# Redesigning a nanobody against 7,8-dihydroneopterin aldolase

The target was bacterial 7,8-dihydroneopterin aldolase: MKGTIGLRRLRIDCIVGIHPHEREAVQPLFVDVELDRDFGPAADSESVVDTVDYSEVAAVLSQLAQERRYQLIETFAEEGAALLLERFQGVRAVRMTIAKPQAVPEADAAFVRVERERAT

The starting binder was this nanobody: QVQLVESGGGVVQPGRSLRLSCAASGSVSSILRMGWYRQAPGKQRELVASIFVRDDFANYADSVKGRFTISRDNSKNTMYLQMNSLKPEDTAVYYCYANLRLSGSSSSAKGYIYWGQGTQVTVSS

The site combined a helical surface with the strand running from V114 to R118. On the target's helices, hydrophobic A82, L83 and L85 lay among charged R68, E78, E79 and E86. The nanobody met the helices with its CDR loops and part of its framework, while CDR3 also reached the strand. Numbering is sequential along each chain and follows no antibody scheme.

All structures and binding effects here came from computation, not from measurement. Each round applied one or two swaps to the working design, the best nanobody up to that point.

## Round 1: R33L

R33L, in CDR1, was predicted to be strongly beneficial. The arginine had formed a salt bridge with target E86, whereas leucine only grazed A82 and E86. Binder S50 and Y97 already hydrogen-bonded to that glutamate, so a long, charged neighbor may have cost more in crowding than it returned. L33 entered the working design.

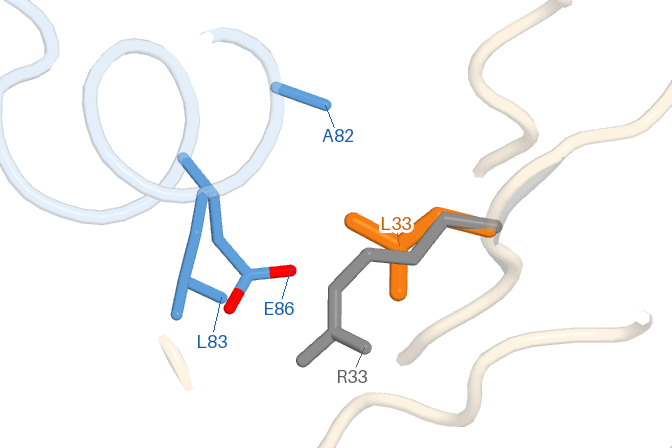
R33L beside target A82, L83 and E86, with the old side chain in gray, the new one in orange and target residues in blue. These views use one predicted model apiece and draw its polar contacts as dashes; the text follows the consensus of the predictions, so the two can differ.

## Round 2: F52L/S107L

By the model, F52L/S107L made the nanobody far less likely to bind. In CDR2, F52 had rested against target E79 and L83, while S107 in CDR3 had only brushed target E115. The variant could not be placed reliably. Losing the broad aromatic ring was a plausible cause, though this round could not separate the swaps.

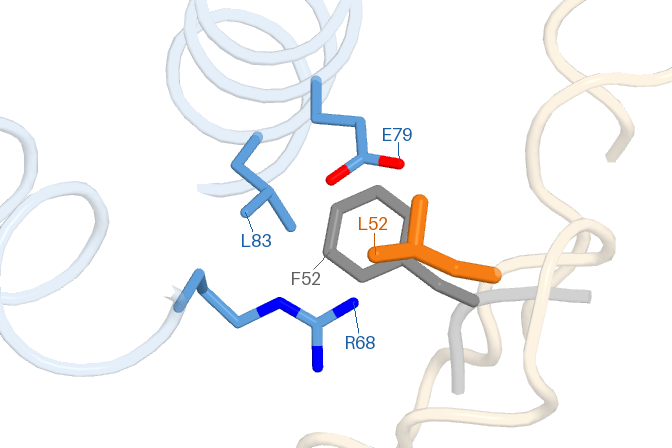
F52L with target R68, E79 and L83.

## Round 3: N59T/L100I

The pair N59T/L100I was predicted to be strongly deleterious. N59 in CDR2 had lightly touched target L83, and the backbone of L100 in CDR3 had hydrogen-bonded to target R116. No dependable pose emerged. Both new side chains branch next to the backbone, which might have disturbed either loop.

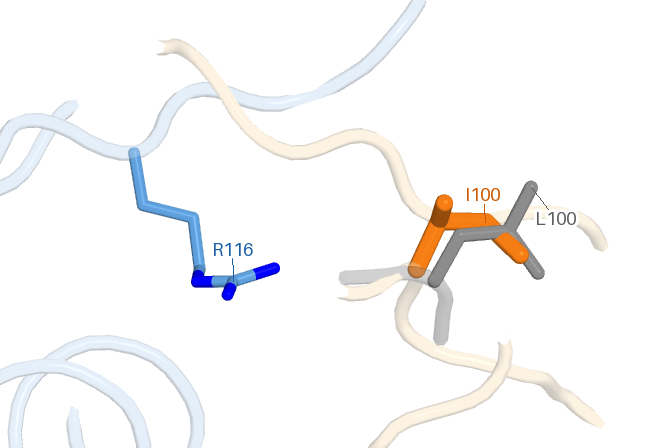
L100I beside target R116.

## Round 4: A109S

A109S, in CDR3, came out neutral in the prediction. Alanine had made no lasting contact, and serine merely skimmed target E115, R116 and E117. Elsewhere, binder Y97 lost its hydrogen bond to target E86. The added hydroxyl found no firm partner, and the swap was not kept.

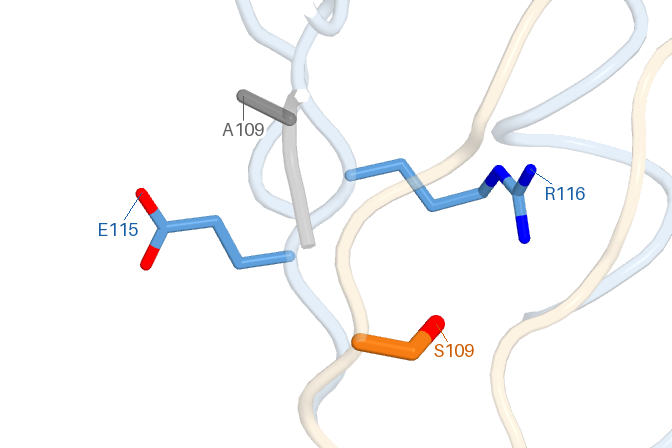
A109S near target E115 and R116, with the old binder laid onto the new pose.

## Round 5: L33I/R54K

With L33I/R54K, modelled binding became much less likely. L33 had sat loosely by target A82 and E86. R54 in CDR2 had leaned on target T75 and formed a salt bridge with E79, despite the nearby positive charge of target R68. The swaps preserved hydrophobicity and charge, yet left no reliable pose, suggesting that shape or reach mattered at one or both positions.

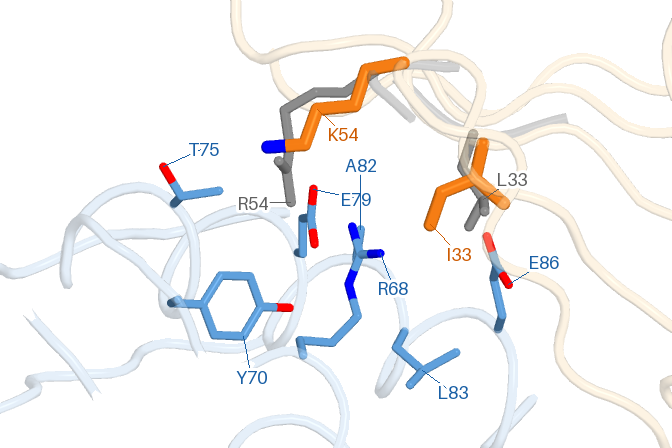
R54K and L33I with target R68, T75, E79, A82 and E86.

## Round 6: D55I/S107R

D55I/S107R was predicted to be deleterious. In CDR2, isoleucine replaced a salt bridge to target R68 with nonpolar contact against L64 and E79, while binder R107 found no steady partner. The nanobody shifted, gaining contact with target A82, L83 and E86 but losing the framework hydrogen bonds from its own Y37 and R45. The new packing apparently did not repay the lost polar bonds.

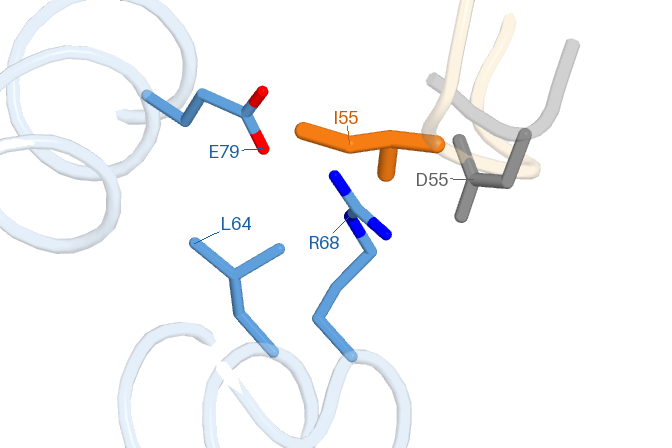
D55I with target L64, R68 and E79, the old binder overlaid on the new pose.

## Round 7: F52L/D55R

The model rated F52L/D55R far less likely to bind. The swaps removed the ring that had covered target E79 and L83 and reversed the charge facing target R68. Repulsion between the arginines may have contributed, but there was no trustworthy pose to confirm it.

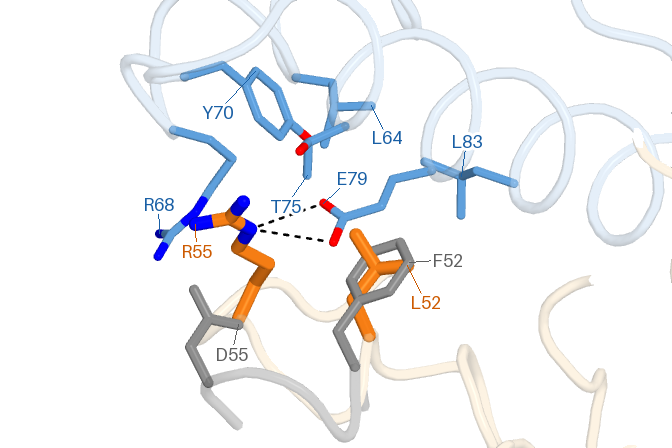
D55R and F52L among target L64, R68, E79 and L83.

## Round 8: A109K

A109K was predicted to be neutral. Where alanine had lacked a steady contact, lysine just reached target E115 without forming a salt bridge. Binder G111 gained a backbone hydrogen bond with target E117, and binder Y112 met target A119, but these brought no net advantage. The working design kept alanine.

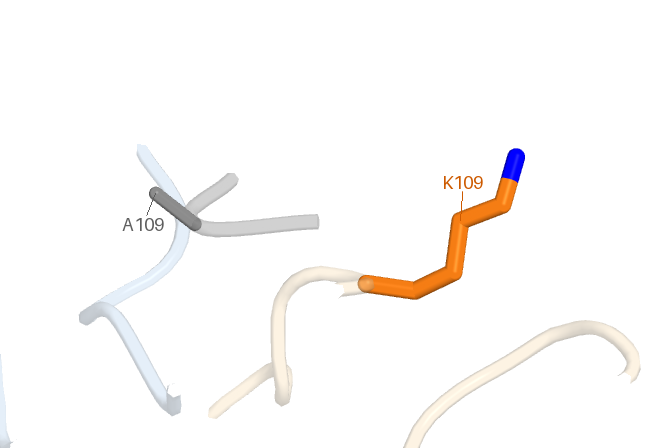
A109K with the old binder laid onto the new pose and no target residue close enough to draw.

## Round 9: R54V

R54V was strongly deleterious in the prediction. Valine could offer neither arginine's charge for target E79 nor its reach toward T75, and the model found no convincing placement. This single swap showed that the design depended on R54, probably for its salt bridge.

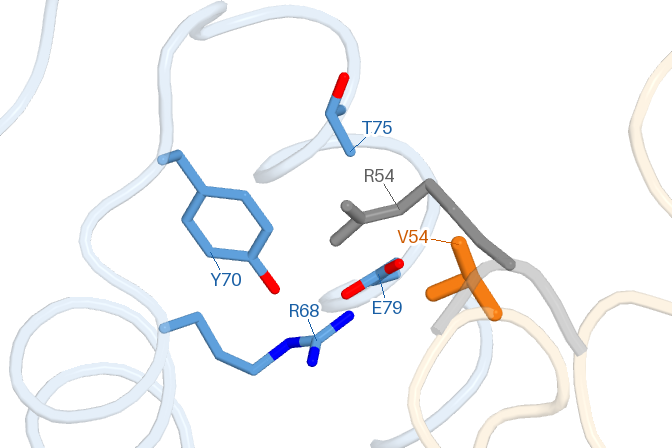
R54V with target R68, Y70, T75 and E79.

## Round 10: R54H/D55N

R54H/D55N left the nanobody much less likely to bind, by the model. The original residues had presented complementary charges to target E79 and R68. Their replacements were polar but largely uncharged, and the pose became uncertain. Polarity alone seemed insufficient here, although losing R54 could have explained the result by itself.

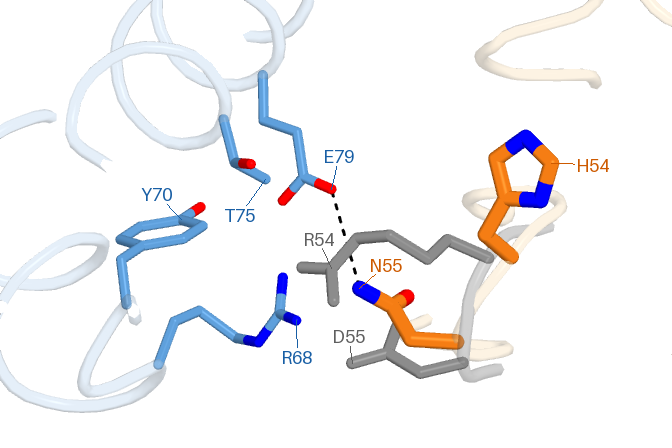
R54H and D55N with target R68, Y70, T75 and E79.

## Round 11: N99M

N99M, in CDR3, was predicted to be highly beneficial. Asparagine had hydrogen-bonded to target R116, whereas methionine settled against A82, L85 and E86 on the helix. Its flexible, nonpolar side chain probably covered this hydrophobic patch well enough to outweigh the lost bond. The working design now carried R33L/N99M.

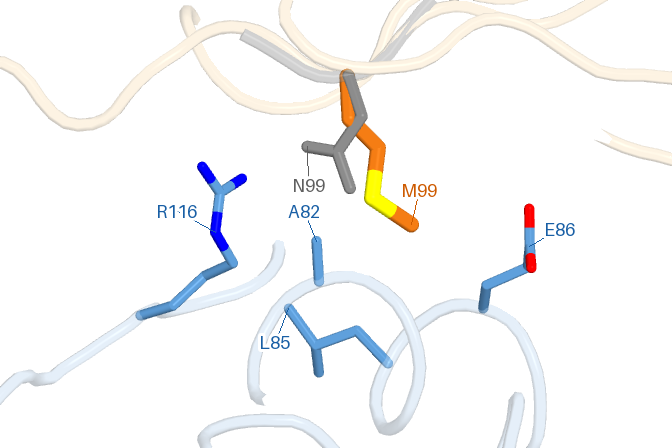
N99M with target A82, L85, E86 and R116.

## Round 12: L102S

The CDR3 swap L102S left modelled binding about as likely as before. Leucine had lain against target E78, V114 and R116, with a backbone hydrogen bond to E78. Serine only grazed R116, while binder L33 gained contact with target E86. The contacts did not explain why so much could be lost so cheaply. Leucine stayed.

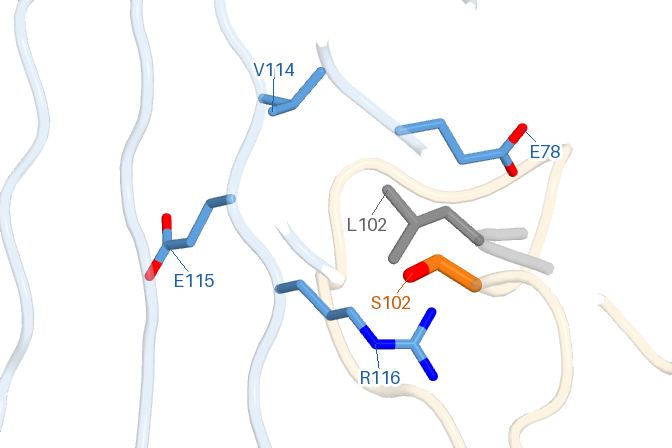
L102S with target E78, V114, E115 and R116.

## Round 13: N59Q/I113T

Together, N59Q/I113T were predicted to be beneficial. The longer glutamine turned a glancing touch on target L83 into real packing. In CDR3, threonine gave up isoleucine's contact with target R118 and only brushed A119. Binder A109 gained contact with target E115 and a backbone hydrogen bond with E117, while binder L102 stopped packing against target E78 and V114.

Better reach toward the helix or a closer fit along the strand could have been responsible, and neither swap was tested alone. Both joined the working design.

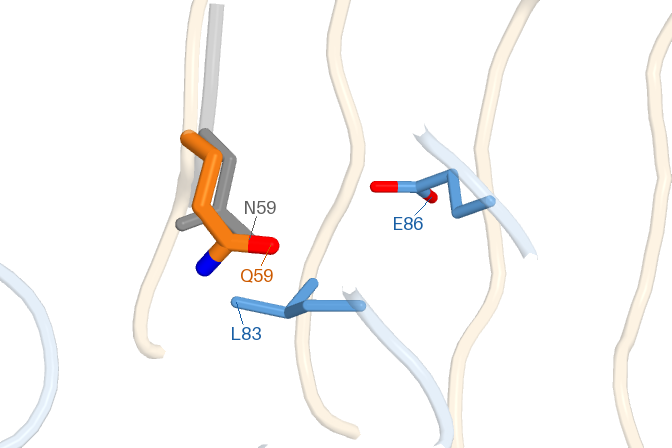
N59Q beside target L83 and E86.

## Round 14: F52L

On its own, F52L made binding less likely in the model. Leucine retained contact with target E79 but no longer reached L83, and binder R45 lost its backbone hydrogen bond to target Q89. Phenylalanine's value seemed to lie in spanning successive turns of the helix, and it was retained.

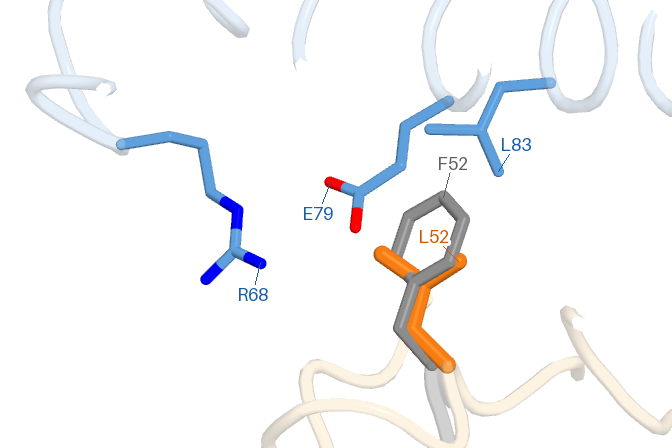
F52L with target R68, E79 and L83.

## Round 15: D55Y/Y112D

The prediction for D55Y/Y112D was strongly deleterious. Y55 lay against target R68 and E79 and hydrogen-bonded to both, but the salt bridges from binder positions 54 and 55 disappeared. In CDR3, Y112 had covered target A119 and T120, whereas aspartate scarcely reached R116 and A119. Either the broken charge pairs or the missing ring could have driven the loss.

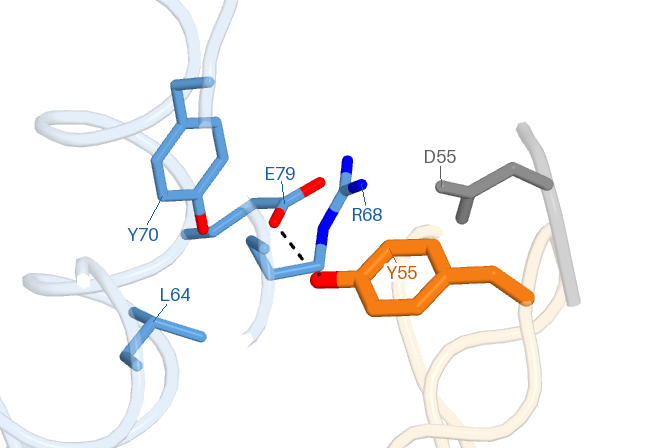
D55Y with target L64, R68, Y70 and E79.

## Round 16: A109S

Tried on the updated working design, A109S was again predicted to be neutral. Serine preserved alanine's contact with target E115 and its backbone bond with E117, and added another hydrogen bond to E117. That bond may simply have replaced one with water. The swap was not carried forward.

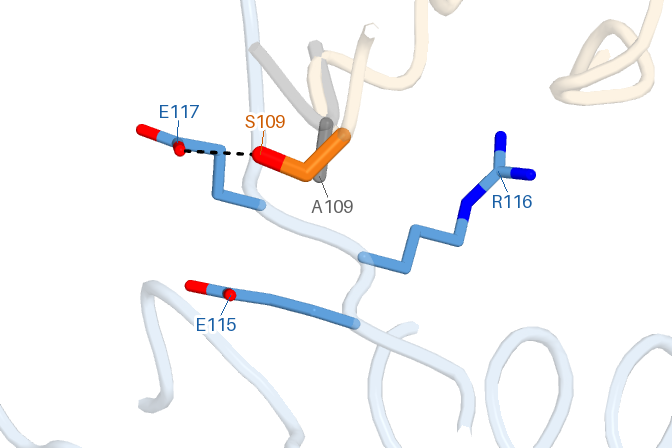
A109S alongside target E115, R116 and E117.

## Round 17: F52H/G111S

F52H/G111S was far less likely to bind, according to the model. Histidine hydrogen-bonded to target E79 but lost L83. In CDR3, G111 had paired backbone to backbone with target E117 and A119; serine instead bonded to R116 and the E117 backbone. Binder A109 and Y112 also lost contacts along this stretch. A side chain at 111 may have disrupted the strand pairing, though its share of the damage was not isolated.

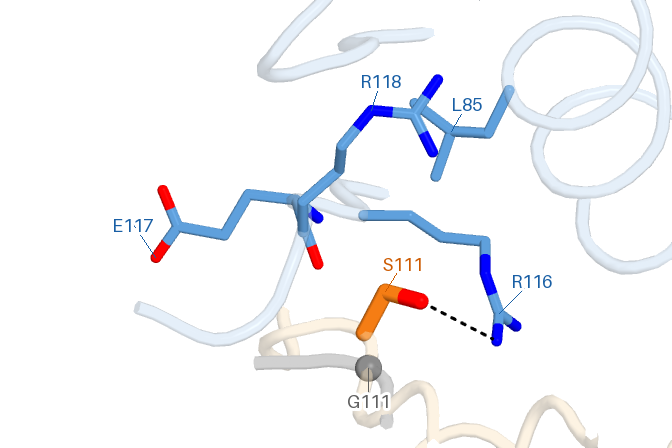
G111S with target L85, R116, E117 and R118.

## Round 18: L33Y/Y97H

L33Y/Y97H was predicted to be highly deleterious. Tyrosine at 33 pressed on target E86, which leucine had only skimmed, and H97 in CDR3 kept the packing and hydrogen bond to that glutamate. Binder Y37 gained a hydrogen bond to E86 while S50 lost its own, and binder F52 slipped off target L83. Extra bulk at 33 or shorter reach at 97 may have unsettled this cluster. Neither swap was kept.

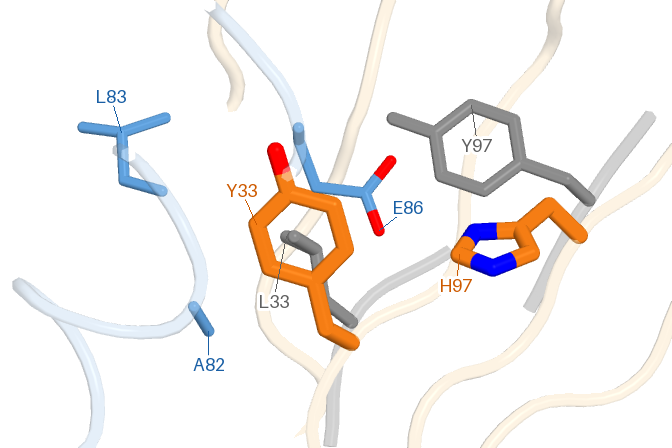
L33Y and Y97H with target A82, L83 and E86.

## The resulting design: R33L/N59Q/N99M/I113T

The best design was the one from round 13, with a confidently modelled interface and a far greater predicted likelihood of binding than the starting nanobody.

Its sequence was: QVQLVESGGGVVQPGRSLRLSCAASGSVSSILLMGWYRQAPGKQRELVASIFVRDDFAQYADSVKGRFTISRDNSKNTMYLQMNSLKPEDTAVYYCYAMLRLSGSSSSAKGYTYWGQGTQVTVSS

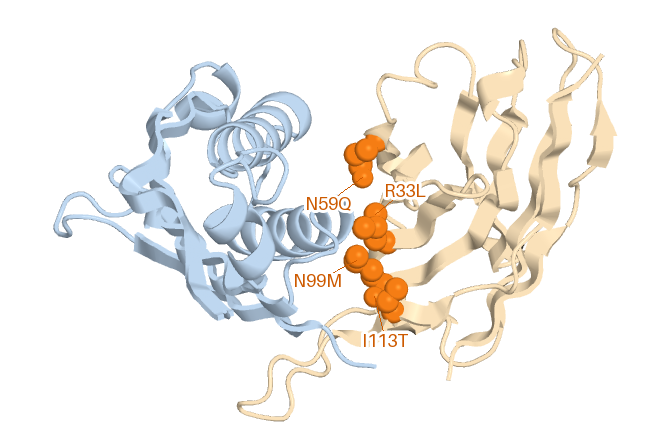
The whole final complex, with the target in pale blue, the binder in pale orange and the side chains changed by R33L/N59Q/N99M/I113T as orange spheres.

## What this target wants from a binder

Around target A82, L83 and L85, the predictions favored nonpolar side chains of suitable shape: leucine over arginine at binder position 33, methionine over asparagine at 99, and phenylalanine over leucine at 52. Q59 also reached this patch, although its benefit was seen only together with T113. Next to it, target E86 was held by hydrogen bonds from uncharged binder Y37, S50 and Y97 and needed no salt bridge.

At target E79 and R68, the predictions favored complementary charges from binder R54 and D55. The case for arginine was firmer, since D55 was only ever changed alongside another residue. Along the target strand, they favored CDR3 backbone pairing through A109 and G111, with binder K110 bridging to target E117 and binder Y112 covering target A119 and T120. Binder positions 102 and 109 tolerated the swaps tried without improving.

The predictions argued against shrinking F52 or replacing R54 and, less certainly, against removing the charge at 55 or adding a side chain at 111. Extra hydrogen bonds alone were a poor guide to a better predicted binder.